# Fitting a nanobody to a DNA repair methyltransferase

How do you grip a surface where prolines and greasy side chains lie beside charged groups? The nonpolar parts reward close packing, while the charges are costly to take out of water without a partner. That is the problem at this site on an Actinomycetes methylated-DNA--[protein]-cysteine S-methyltransferase.

Target sequence: MKKLATAIHPSPFGKLYLIADDDVLLAAGFRSLEDLIQRLPEDVAERGFKRASSIATVSEVWSAYCDGDIRGLTKVRWSQAGGNFTQKAWKAMTKIPVGKTISYAELATQSGSPAAVRAAGSACSSNLIAPFIPCHRIVRTGGALGGYGYGLPTKIALLEFEGAL

Starting nanobody (VHH): QVQLQESGGGLVQPGGSLRLSCAASGFTIRDHTMYWVRQAPGEGREWVSVIIRNSGRTYYADSVKGRFTIARDNVKNTLYLLMDSLKSDDTAVYYCAAEEVSRPRRAFILHWGQGTQVTVSS

Residues are numbered sequentially along each chain, not by an antibody scheme. All structures and binding effects here are computed, not measured in a lab.

In the starting model, the nanobody's CDR3 lies against the target's Ser11 to Phe13 and the helix carrying Pro153. CDR1 meets the same helix, and CDR2 reaches the target's Leu145 and Leu165. Each design is built on the current lead, beginning with this one.

## R105Y and F108V

Judged against the current lead, the R105Y/F108V design has a far looser predicted hold. In the lead's CDR3, Arg105 rests on target Pro12, while Phe108 touches target Pro12, Phe13, Pro153 and Ala157 and shares a backbone hydrogen bond with Ser11. Valine may be too short for this patch, but the design has no reliable pose in which to check.

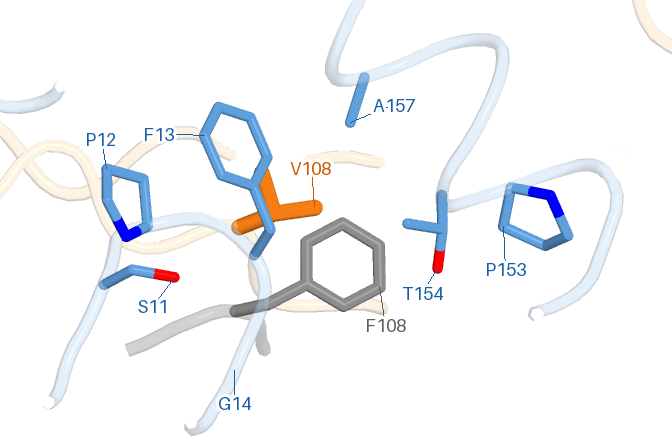
F108V beside target Pro12, Phe13 and Pro153, with the old side chain gray, the new one orange and target residues blue. Dashes in these pictures mark polar contacts in a single prediction; a bond that most other predictions lack is treated as absent in the text.

## A107Y and F108V

Checked in silico, A107Y with F108V looks like a large downgrade. The lead's Ala107 and Phe108 both pair their backbones with target Ser11, and the new design finds no dependable placement. A bulky tyrosine next to a beta-branched valine could distort this stretch of CDR3.

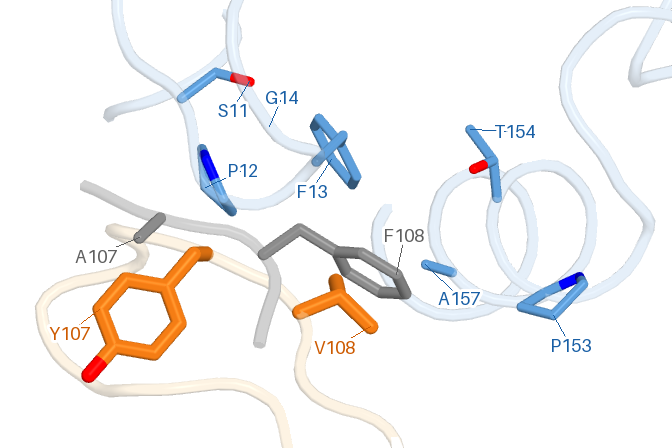
A107Y and F108V near target Ser11, Pro12, Phe13 and Pro153.

## R53H and Y59K

R53H with Y59K is flagged as probably much looser than the current lead. In CDR2, Arg53 only grazes target Glu160, whereas Tyr59 lies on the target loop at Gly143 and Leu145. No convincing complex emerges. Charged lysine may suit that loop poorly, though either substitution could be responsible.

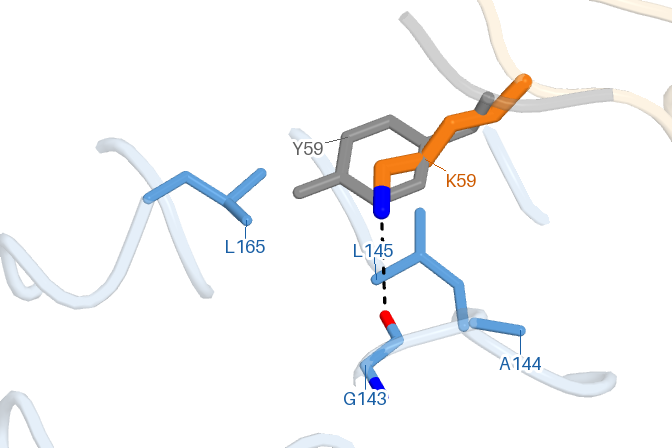
Y59K beside target Gly143, Leu145 and Leu165.

## I52S and F108L

I52S with F108L is predicted to render the nanobody far less potent at binding. Serine removes the hydrocarbon that CDR2's Ile52 sets against target Leu165, while leucine replaces the ring that spans target Phe13 and Pro153. With no trustworthy pose, the two effects cannot be separated.

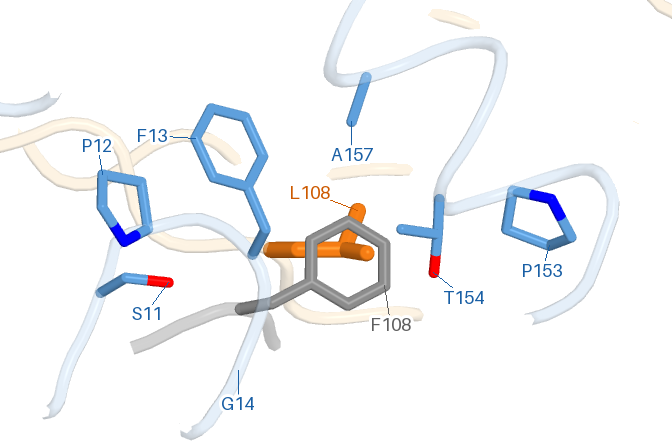
F108L among target Pro12, Phe13, Pro153 and Ala157.

## Y59I and F108H

Against the current lead, the modelled grip of Y59I/F108H is about the same, so the lead stays. Ile59 keeps target Leu145 and trades Gly143 for Leu165. His108 keeps target Phe13 and Pro153 but gives up Pro12, Ala157 and the backbone bond to Ser11. A new hydrogen bond from the nanobody's Lys65 to the backbone of target Gly142 may offset those losses.

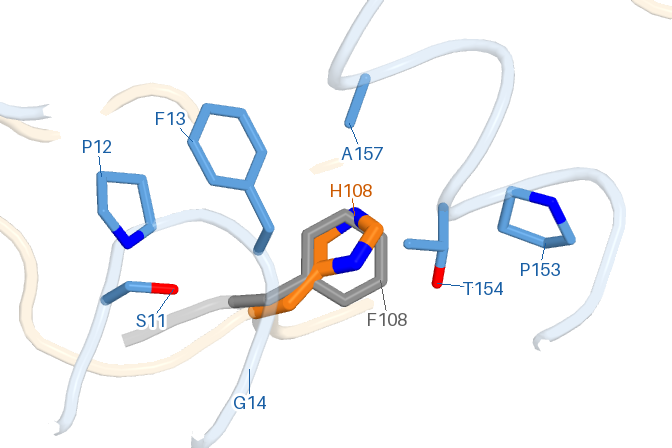
F108H with target Ser11, Pro12, Phe13, Pro153 and Ala157.

## T33H and R53Y

In the computation, T33H with R53Y looks like a major step down. CDR1's Thr33 hydrogen-bonds to target Glu160, the residue that the nanobody's Arg53 skims. Adding two rings here may disrupt that bond, but the design does not settle into a pose that could show it.

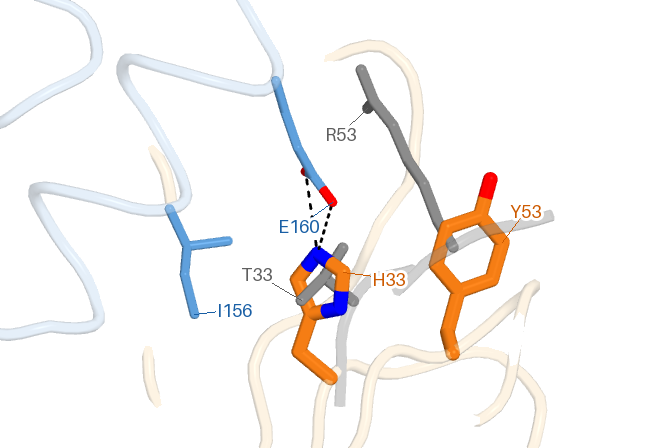
T33H and R53Y near target Ile156 and Glu160.

## Y59H and R106K

Y59H with R106K is expected to bind much more loosely than the current lead. Histidine offers target Gly143 and Leu145 a smaller, more polar ring, and lysine keeps the charge of a CDR3 arginine that only brushes target Pro10 to Pro12. The design cannot be placed reliably, and the old contacts do not explain so large a drop.

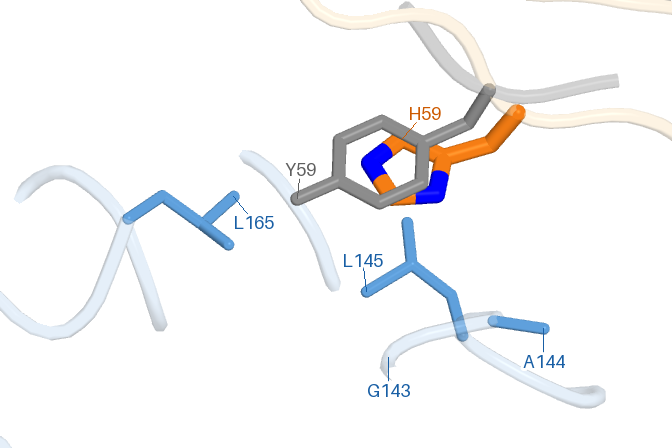
Y59H beside target Gly143, Ala144 and Leu145.

## T33P and I52L

T33P with I52L makes the nanobody a far weaker binder in the prediction, with no clear bound arrangement. Proline cannot donate Thr33's hydrogen bond to target Glu160 and may bend CDR1. Leucine stays greasy but alters the shape presented to target Leu165.

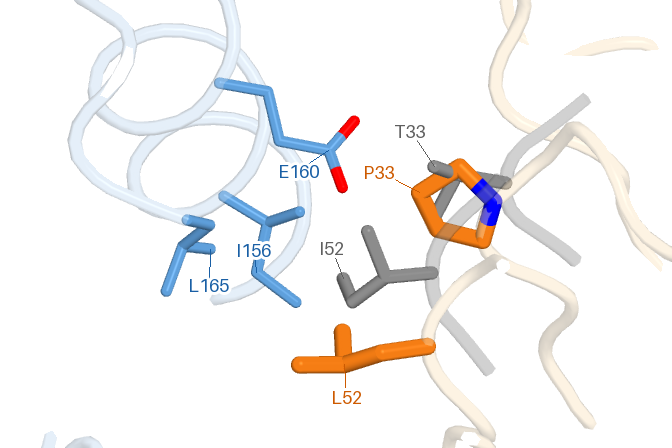
T33P and I52L with target Ile156, Glu160 and Leu165.

## Y59K and R106G

Compared with the current lead, Y59K/R106G has a much looser computed hold, and its placement is uncertain. Lysine again replaces the ring lying on target Gly143 and Leu145, which adds to the suspicion that charge is unwelcome there. Glycine removes little direct contact but could make CDR3 floppier.

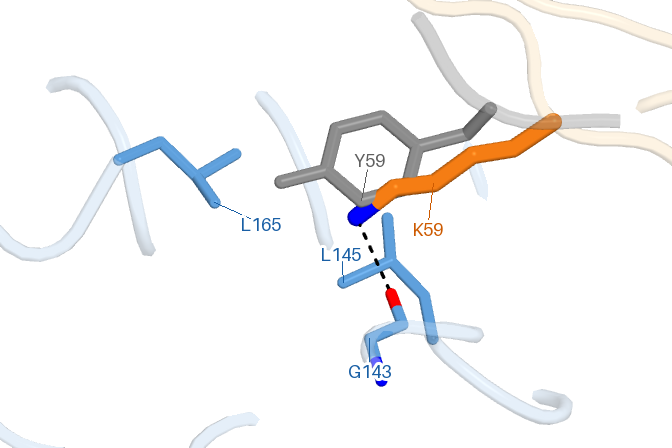
Y59K near target Gly143, Leu145 and Leu165.

## R30S and N54K

Tested in silico, R30S with N54K looks like an upgrade and becomes the current lead. Neither position 30 in CDR1 nor position 54 in CDR2 touches the target consistently, before or after. The pair moves a positive charge between loops, but contacts do not explain the gain.

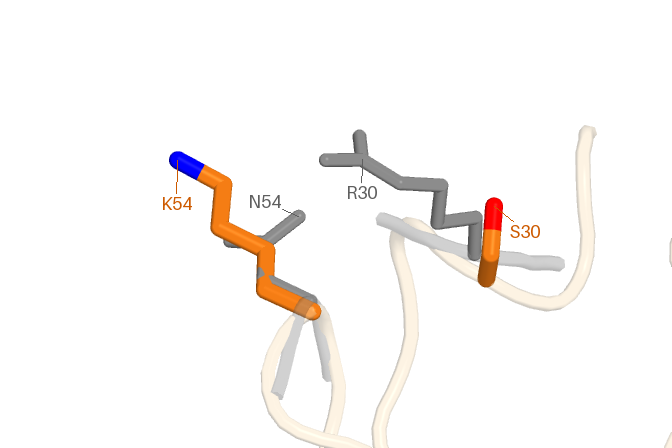
R30S and N54K, with no target residue close enough to draw.

## F108L and L110Q

The prediction flags F108L with L110Q as probably looser than the current lead. Of Phe108's four packing partners, Leu108 keeps only target Ala157, though it adds a backbone hydrogen bond to target Pro12. Gln110 loses the contact Leu110 makes with target Pro153. Both CDR3 positions thus let go of that proline, a plausible cause of the decline.

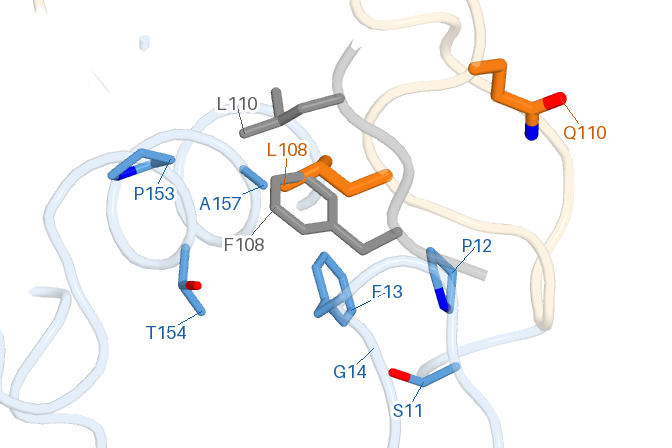
F108L and L110Q near target Pro12, Pro153 and Ala157.

## F108L and L110P

F108L with L110P is expected to leave the nanobody far less able to bind. Both original side chains touch target Pro153, and the new design has no credible pose. Proline at 110 removes a backbone NH and restricts the chain, which may reshape CDR3.

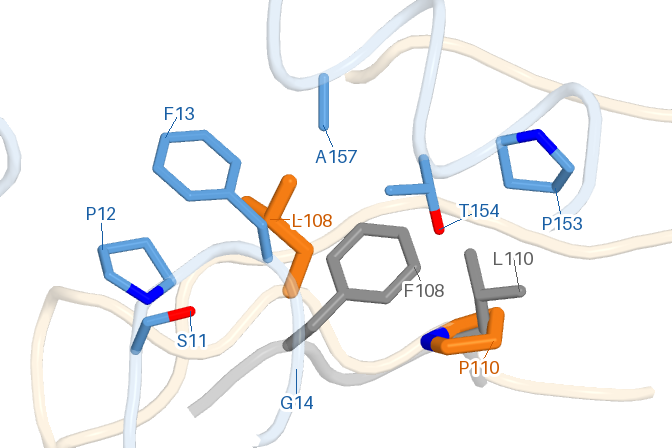
F108L and L110P laid onto the earlier design's pose, near target Pro12, Phe13 and Pro153.

## E99Q and F108L

Set against the current lead, E99Q/F108L has a firmer predicted hold and takes its place. CDR3's Glu99 puts a negative charge close to target Glu160, whereas neutral Gln99 rests against target Pro153. Leu108 retains target Phe13 and Pro153. Elsewhere in CDR3, Val101 gains contact with target Pro12, and Arg103 meets target Phe161 and hydrogen-bonds to the backbone of target Asp67.

Relief of charge repulsion is a reasonable explanation, since the other F108L designs all lose ground, but neither substitution is tested alone.

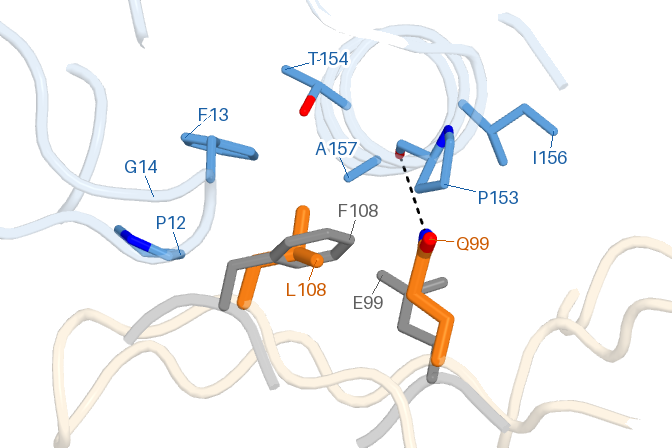
E99Q and F108L with target Phe13, Pro153 and Ile156.

## R53Y and V101I

Once modelled, R53Y with V101I looks like a downgrade. Tyr53 makes fuller contact with target Glu160 than arginine does, but Ile101 only skims target Pro12, Ala157 and Glu160, where valine sits snugly on Pro12. The nanobody's Arg103 also loses target Pro12 and its bond to Asp67, suggesting that CDR3 is nudged out of place.

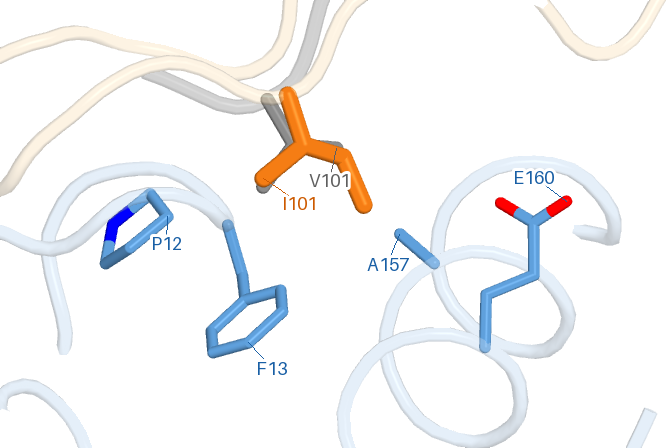
V101I near target Pro12, Phe13, Ala157 and Glu160.

## Y35W and Y59F

Y35W with Y59F is computed to be looser than the current lead. In CDR1, Trp35 adds target Leu152 to tyrosine's contacts with Pro153 and Ile156. Phe59 keeps target Leu145 and swaps Gly143 for Ala144. However, the nanobody's Val101 and Arg103 come off target Pro12, and Arg106 comes off target Pro10. The local gain seems to cost CDR3 its fit.

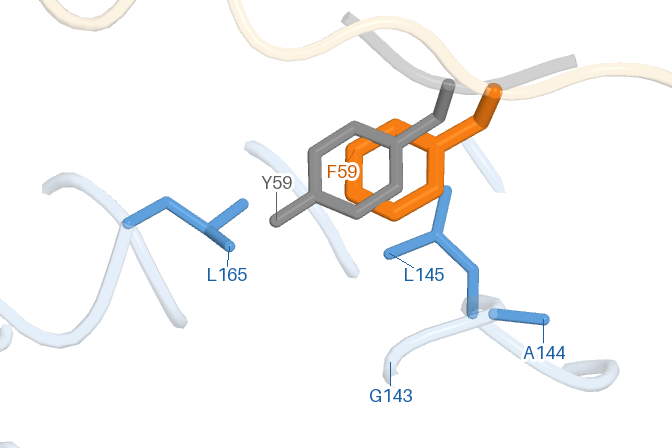
Y59F beside target Gly143, Ala144 and Leu145.

## The overall best: R30S, N54K, E99Q and F108L

Final sequence: QVQLQESGGGLVQPGGSLRLSCAASGFTISDHTMYWVRQAPGEGREWVSVIIRKSGRTYYADSVKGRFTIARDNVKNTLYLLMDSLKSDDTAVYYCAAQEVSRPRRALILHWGQGTQVTVSS

With these four substitutions, the nanobody is predicted to bind far better than the starting design, though confidence in its modelled interface is moderate.

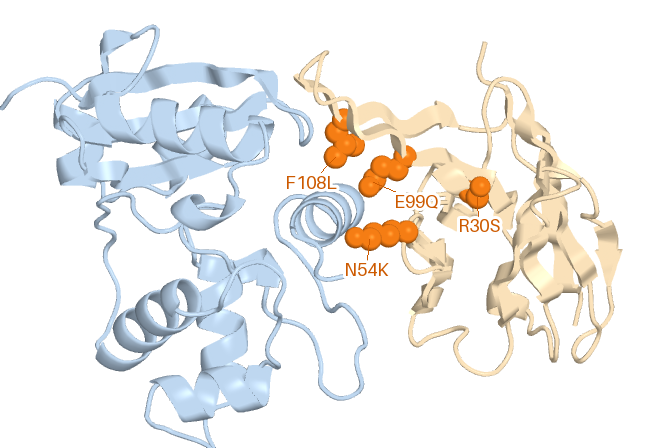
The final complex, with the target pale blue, the nanobody pale orange and the R30S, N54K, E99Q and F108L side chains as orange spheres.

## What this target wants

The predictions favor uncharged cover for the target helix around Pro153 and Ile156, supplied by the nanobody's Tyr35, Trp47, Val50, Ile52, Gln99, Leu108 and Leu110. Position 108 does best when it reaches both Phe13 and Pro153 on the target, as phenylalanine, histidine and leucine can in suitable company. At position 59, tyrosine or isoleucine suits target Leu145.

The favored polar contacts run from the nanobody's Thr33 to target Glu160, from Asp62 to target Arg140, and from Arg103 and Arg106 to target Asp67. CDR3 also pairs the backbones of Arg106 and Ala107 with target Ser11 and sets a compact Val101 on target Pro12.

Because every substitution comes in a pair, the warnings are inferences. The predictions lean against a negative charge at 99, lysine at 59, valine at 108, and glutamine or proline at 110. They also disfavor extra bulk that wins one contact while lifting CDR3 away from target Pro12.